The starting design was a 69-residue helical minibinder, and the prediction gave it no reliable resting place on its target, a DinB superfamily protein from the Bacteroidota/Chlorobiota group. All structures and outcomes described here were computed, and none was confirmed by experiment.

Target: MTTDIILPIWKMGRTRLTNQLATITPESLSRRIHPDSNSIGWLLRHIAEVELLFAKNVFGRPLQVKLSTVGQGIKDLGHFTNLEELKGLLDESGRELEAAILDQEDGRWTTEITTREFGTITKAEALSRITTHTAWHAGQIAIIKKYDTAG

Starting binder: SEEALRAALKAWLAEQKATLERLKHKMSPDQIREVEIDQNSLEYAIDMGDLKDIKVYIKKLIEEFKKVQ

The two are predicted to dock like this:
Amino acid sequence: MTTDIILPIWKMGRTRLTNQLATITPESLSRRIHPDSNSIGWLLRHIAEVELLFAKNVFGRPLQVKLSTVGQGIKDLGHFTNLEELKGLLDESGRELEAAILDQEDGRWTTEITTREFGTITKAEALSRITTHTAWHAGQIAIIKKYDTAG
Amino acid sequence: SEEALRAALKAWLAEQKATLERLKHKMSPDQIREVEIDQNSLEYAIDMGDLKDIKVYIKKLIEEFKKVQ
Repeated sequence: MTTDIILPIWKMGRTRLTNQLATITPESLSRRIHPDSNSIGWLLRHIAEVELLFAKNVFGRPLQVKLSTVGQGIKDLGHFTNLEELKGLLDESGRELEAAILDQEDGRWTTEITTREFGTITKAEALSRITTHTAWHAGQIAIIKKYDTAG
Repeated sequence: SEEALRAALKAWLAEQKATLERLKHKMSPDQIREVEIDQNSLEYAIDMGDLKDIKVYIKKLIEEFKKVQ
């Protein structure tokens, strides 16, 4: 019951990212608003990494995550320029979160977990945070696509 | 004791970062990037108290530095 309500809500929020993917080109991956800001390619990788971290740490999915965009002092050095690899990772992160949601027993959505980024929160609150995190960075991508200052 | 373990792991990681700096001149850009990513992943695992990942990334870093020698 609870899972049947939560899954569509998360999917709706994720459309902020997925609706943009068809119009992102390989050439746009290096675009950024400001030289000191993050590129589209970095933001796509970052969305995927954080989705996988939530799937792993909040929902217990048995996966490993290479963290090239999460951590203190991390800078965008222009490494994220392969669109098909980024889309593949985003497909993986989406599938892992969907499986994580589907595997939750209805009574477990109020279970608390501790995360580095958000402290102690319920699984339901964590899902809200990852949903909004994805949408927030998708909004940054949309702005870069519209108001690109790299050139 | 948990605090002491975290502090010991952080000290070991700092030593590995210093080792990377000493060995960079012998390493390709791809080797350096791989080590830096794994050091970052280890730091995150230490902060989270994720013992499984700590063991994984310690092993990876040891193996990566062996390739330089």

The first candidate put lysine in place of Asp50, in a binder loop, and the model predicted a weaker interface. The swap reversed a charge, but neither version had a dependable pose, so no contact explained the decline.

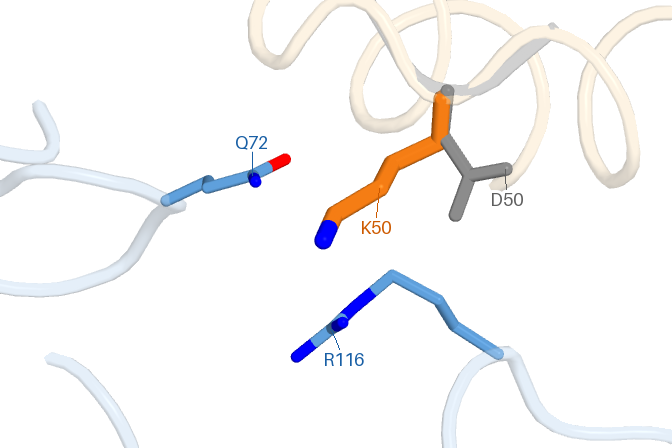
Lysine in place of Asp50 near target Gln72 and Arg116, with the old binder laid onto the new pose (old side chain gray, new orange, target residues blue). Each close-up shows one of several predicted models, with close polar atoms joined by dashes; only those that persist from model to model count as bonds in the text.

Incorporating glutamate in place of Asp47, in the binder's second helix, was expected to leave affinity about the same. The side chain grew longer but kept its charge, and the binder's position remained uncertain. The starting design was retained.

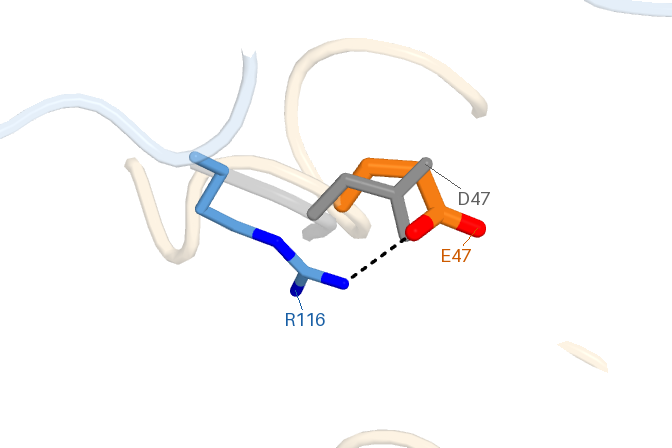
Glutamate in place of Asp47, with target Arg116.

The candidate with alanine in place of Arg33, in the same helix, showed poorer predicted binding. A long, charged side chain had shrunk to a methyl group, but without a settled pose the loss could not be traced to a partner.

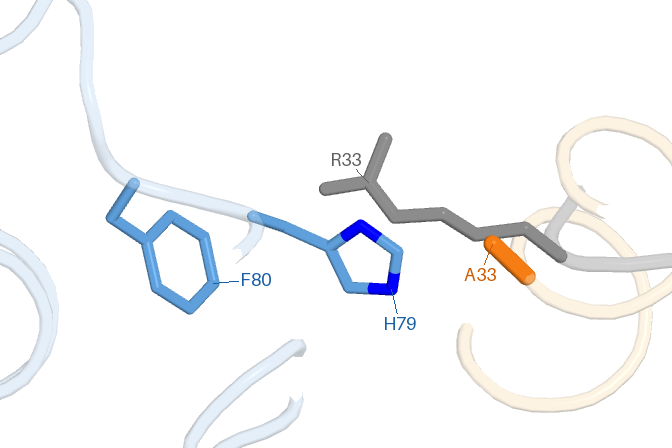
Alanine in place of Arg33, with target His79 and Phe80.

The next candidate combined glutamine in place of Asn40, isoleucine in place of Ser41 and methionine in place of Tyr44 in the second helix with phenylalanine in place of Tyr57 in the third. As a result, predicted affinity was lost. The placement stayed unresolved, and no single swap could be blamed.

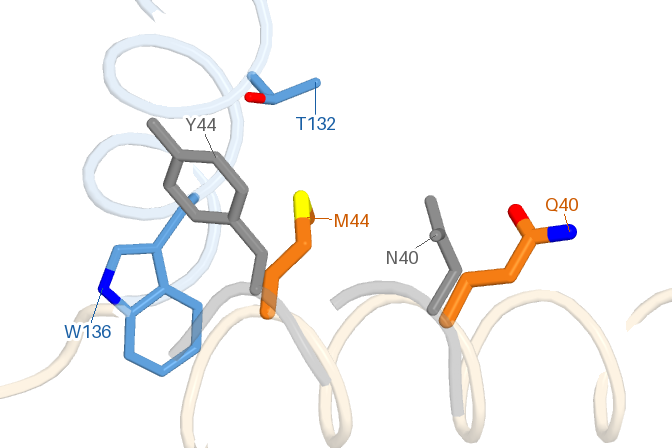
Methionine in place of Tyr44 and glutamine in place of Asn40, with target Thr132 and Trp136 and the old binder laid onto the new pose.

Predicted affinity after putting histidine in place of Asp53, in the third helix, was reduced. A negative charge had been removed, but again there were no trustworthy contacts to interpret.

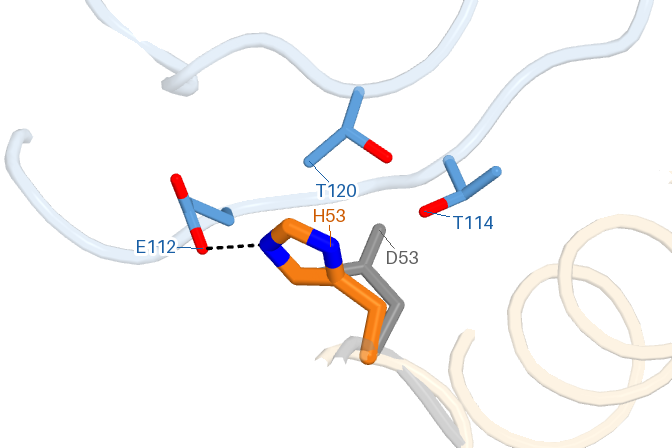
Histidine in place of Asp53, with target Glu112, Thr114 and Thr120 and the old binder laid onto the new pose.

With phenylalanine in place of Tyr57 as the only swap, the model predicted a stronger interface. The binder now had a definite position, with the ring grazing target Gln64, Val65 and Lys66. Losing the hydroxyl may have made the ring easier to lay against this loop, though such light contact offered only a partial explanation. This became the best design so far.

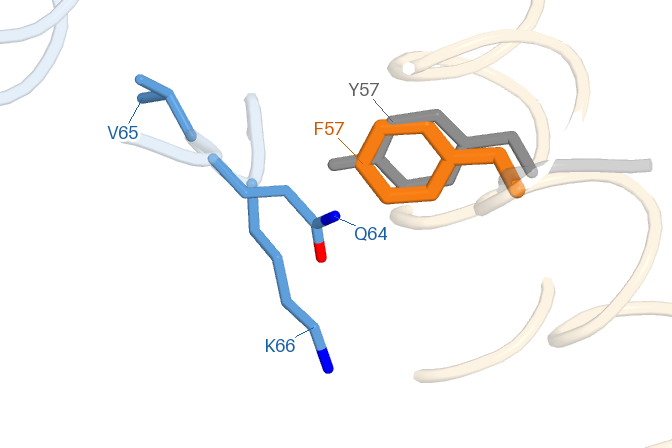
Phenylalanine in place of Tyr57, with target Gln64, Val65 and Lys66.

Incorporating phenylalanine in place of Arg33, arginine in place of Asp38, glutamate in place of Val56 and glutamate in place of Lys60 was expected to boost affinity greatly. Arg33 had rested on target His79, whereas the new ring lay against Ser68, Ile74, His79 and Phe80, a partly hydrophobic patch suited to an aromatic group. Glu60 removed a positive charge from beside target Lys66, although Arg38 introduced one while pressing against that same lysine. Glu56 only brushed target Gln64, where valine had packed.

Elsewhere, binder Glu36 and Ile37 settled against target Ile74 as binder Asn40 left it, and Ile37 also reached target Leu67. The credit could not be divided among the four swaps, and all were carried forward.

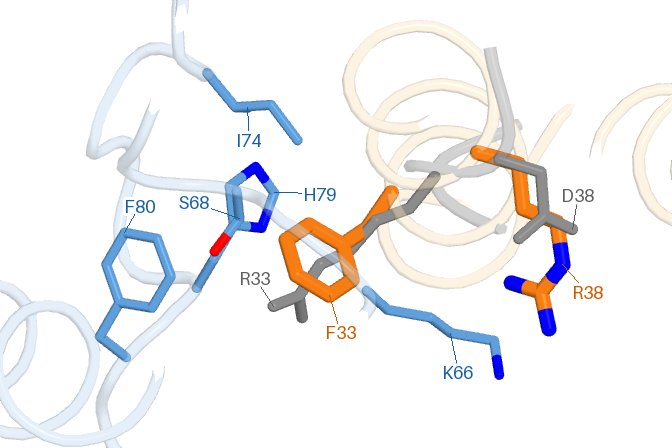
Phenylalanine in place of Arg33 and arginine in place of Asp38, with target Lys66, Ser68, Ile74, His79 and Phe80.

The candidate with valine in place of Gly49 showed far poorer predicted binding. This loop glycine had only skimmed target Arg116, yet the pose became unreliable without it. The loop may have needed a backbone shape that a branched residue adopts poorly.

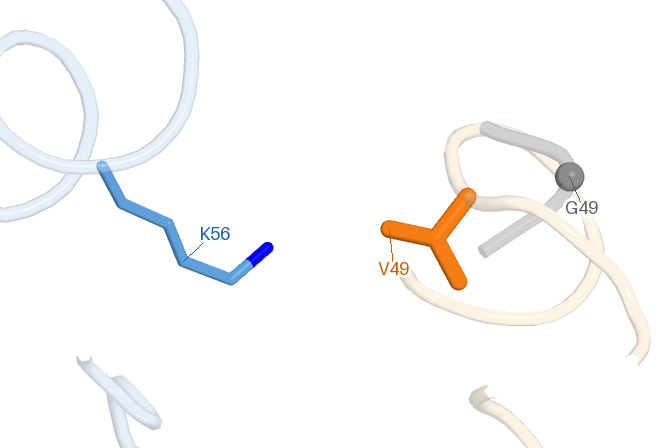
Valine in place of Gly49, laid onto the earlier design's pose, with target Lys56.

As a result of aspartate in place of Glu36, alanine in place of Asp50, leucine in place of Phe57 and isoleucine in place of Glu60, much predicted affinity was lost. Glu36 had leaned on target Ile74, Asp50 had formed a salt bridge with target Lys56, and Phe57 and Glu60 had met target Gln64, the latter only lightly. No clear pose survived, and any of the swaps could have contributed.

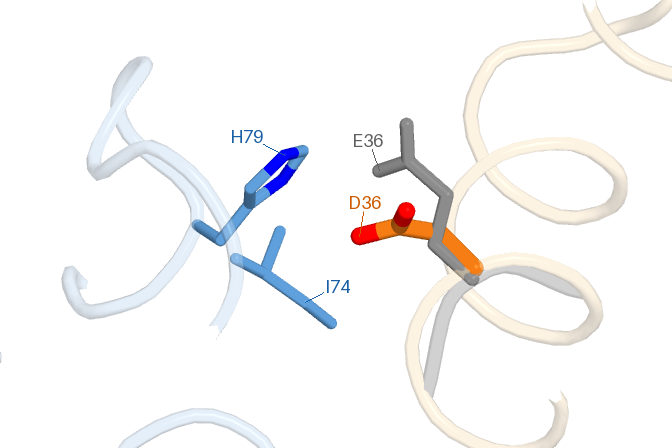
Aspartate in place of Glu36, laid onto the earlier design's pose, with target Ile74 and His79.

Predicted affinity after putting isoleucine in place of Glu43, in the second helix, was sharply reduced. Glutamate had made only glancing contact with target Gln72, too little to explain why the binder lost its placement. A branched hydrophobic group may have suited this polar spot badly.

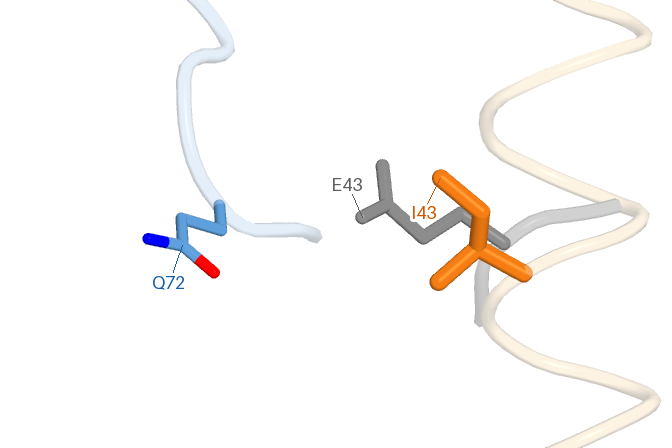
Isoleucine in place of Glu43, with target Gln72.

With valine in place of Asp53, the model predicted a much weaker interface. The aspartate had formed a salt bridge with target Lys56, which valine could not supply, and the pose dissolved. Since histidine had also fared worse here, the negative charge probably mattered.

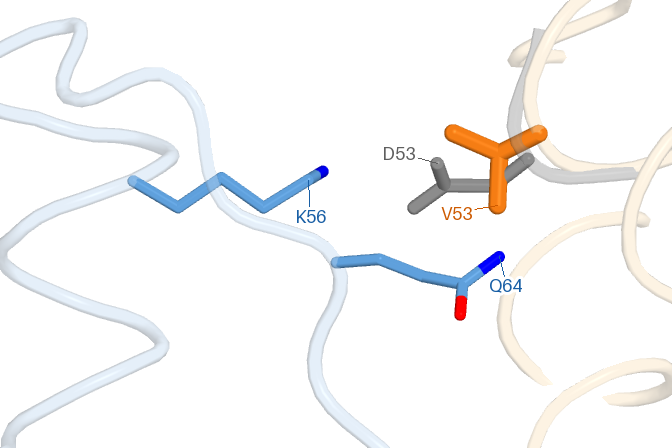
Valine in place of Asp53, laid onto the earlier design's pose, with target Lys56 and Gln64.

Incorporating asparagine in place of Phe33 was expected to reduce affinity greatly. Asparagine kept contact with target Ile74, reached Leu77 and hydrogen-bonded to the backbone of Lys75, but gave up Ser68, His79 and Phe80. Binder Pro29 and Asp30 gained contacts, while Ile37 and Arg38 came away from target Leu67 and Lys66. The new interactions apparently could not replace the ring's broad packing.

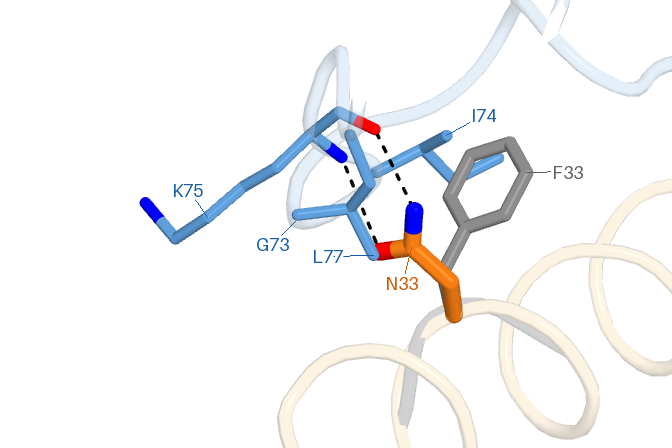
Asparagine in place of Phe33, with target Gly73, Ile74, Lys75 and Leu77 and the old binder laid onto the new pose.

The candidate with asparagine in place of Glu43 showed better predicted binding. Both residues merely grazed target Gln72, so the contacts did not account for the gain. Taken with the isoleucine result, it suggested a preference for a small, neutral, polar side chain. This became the best design so far.

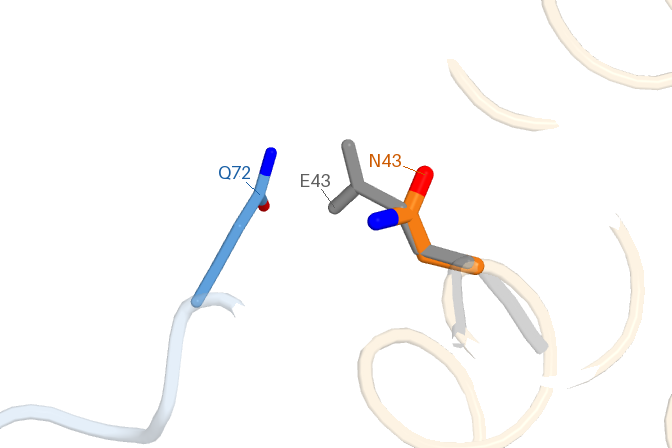
Asparagine in place of Glu43, with target Gln72.

As a result of arginine in place of Lys17, aspartate in place of Glu36, isoleucine in place of Asp53 and alanine in place of Glu56, much predicted affinity was lost. Lys17, in the first helix, had hydrogen-bonded to target Gln72, while the others had met target Ile74, Lys56 and, faintly, Gln64, respectively. The pose became uncertain. Removing the Asp53 salt bridge was a plausible cause, given the valine result, but the other swaps could not be cleared.

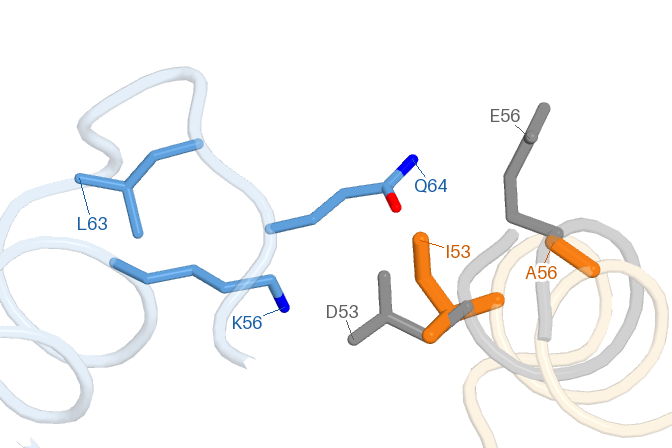
Isoleucine in place of Asp53 and alanine in place of Glu56, with target Lys56, Leu63 and Gln64.

Predicted affinity after putting glutamate in place of Phe57 was sharply reduced. The ring had lain against target Gln64 and Lys66, whereas glutamate only brushed Gln64 and Val65. Binder Glu3 and Glu34 gained salt bridges to target Arg116 and Lys66, but binder Phe33 and Glu36 slipped off target Ile74. The ring seemed to help seat the whole binder.

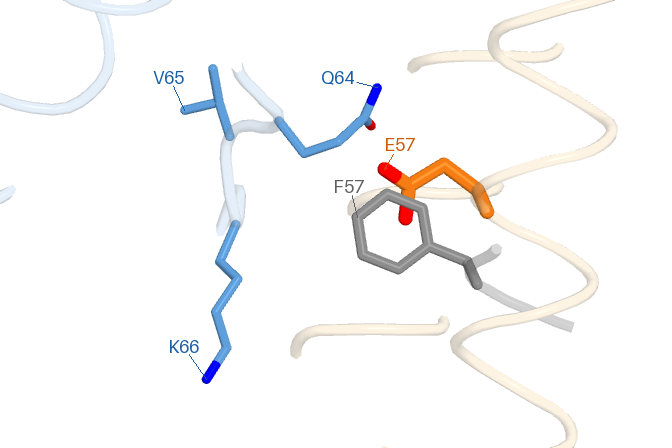
Glutamate in place of Phe57, with target Gln64, Val65 and Lys66.

With methionine in place of Glu60, the model predicted a much weaker interface. In the best design so far, this glutamate hydrogen-bonded to target Gln64 and formed a salt bridge with Lys66. Methionine could rest against the lysine but make neither bond, which probably explained the drop. Binder Arg38, Asn40 and Met48 also lost packing, although Glu3 and Arg6 gained contacts with target Arg116.

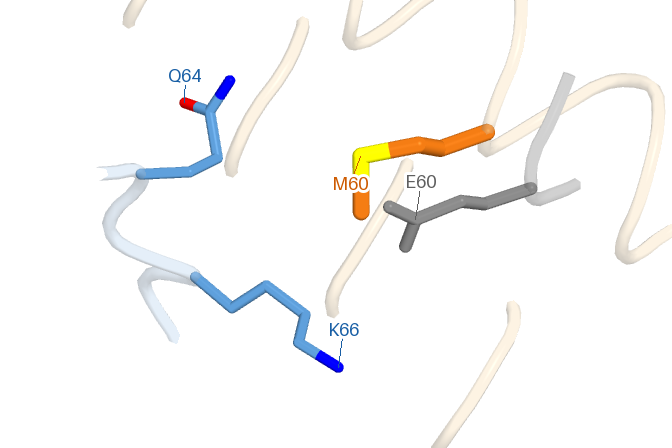
Methionine in place of Glu60, with target Gln64 and Lys66.

Incorporating methionine in place of Phe33, methionine in place of Asn40, phenylalanine in place of Tyr44 and tyrosine in place of Glu60 was expected to reduce affinity greatly. Asn40 had hydrogen-bonded to the target backbone at Leu67, Val70 and Gly73, and Tyr44 to target Glu117. Their replacements lacked the necessary polar groups, and the ring at 33 and the charge at 60 were gone too. The binder had no dependable pose, and the individual costs remained unknown.

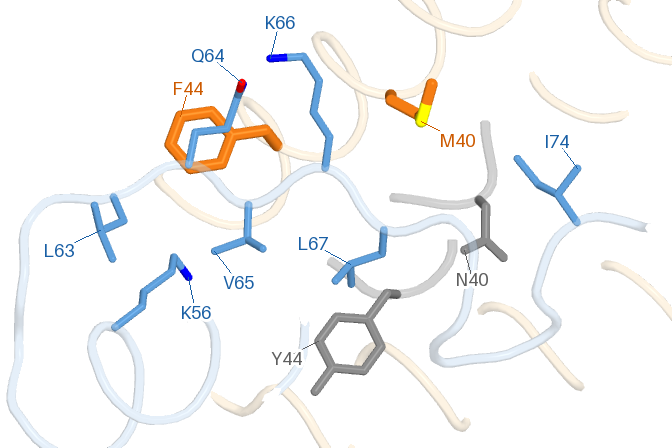
Methionine in place of Asn40 and phenylalanine in place of Tyr44, laid onto the earlier design's pose, with target residues including Lys56, Lys66, Leu67 and Ile74.

The best design overall was the candidate that introduced Asn43, which also carried Phe33, Arg38, Glu56, Phe57 and Glu60. Its predicted binding was far better than that of the start, and its interface was modelled with confidence.

Final binder: SEEALRAALKAWLAEQKATLERLKHKMSPDQIFEVEIRQNSLNYAIDMGDLKDIKEFIKELIEEFKKVQ

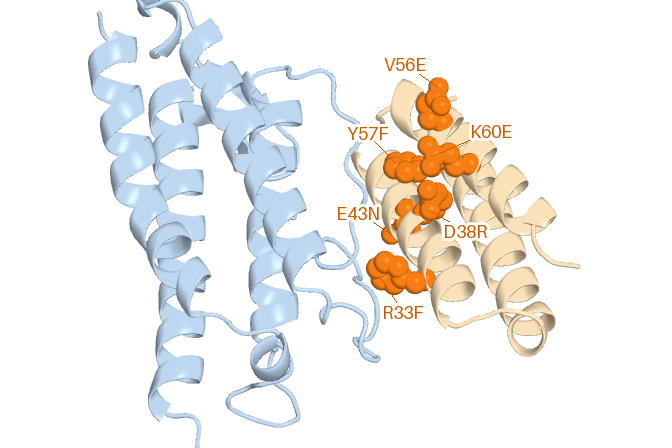
The final complex, with the target pale blue, the binder pale orange and the side chains that differ from the start as orange spheres.

The predictions favored a binder that covered the target's loop from Gln64 to His79 with an aromatic ring toward each end: Phe33 against target Ser68, Ile74 and His79, and Phe57 against target Gln64 and Lys66. Between them, binder Ile37 supplied hydrophobic packing, Asn40 and Ser41 bonded to the target backbone, and Tyr44 lay against target Leu53, Leu67 and Val70 while bonding to Glu117. These central residues were never changed alone, so their roles rested mainly on the modelled contacts.

The predictions also favored acidic side chains facing the target's lysines, with Asp50 and Asp53 at Lys56 and Glu60 at Lys66, along with glycine at binder position 49 and asparagine at 43. They argued against trading either ring for a polar group, removing those negative charges, or placing branched hydrophobic residues at 43 or 49.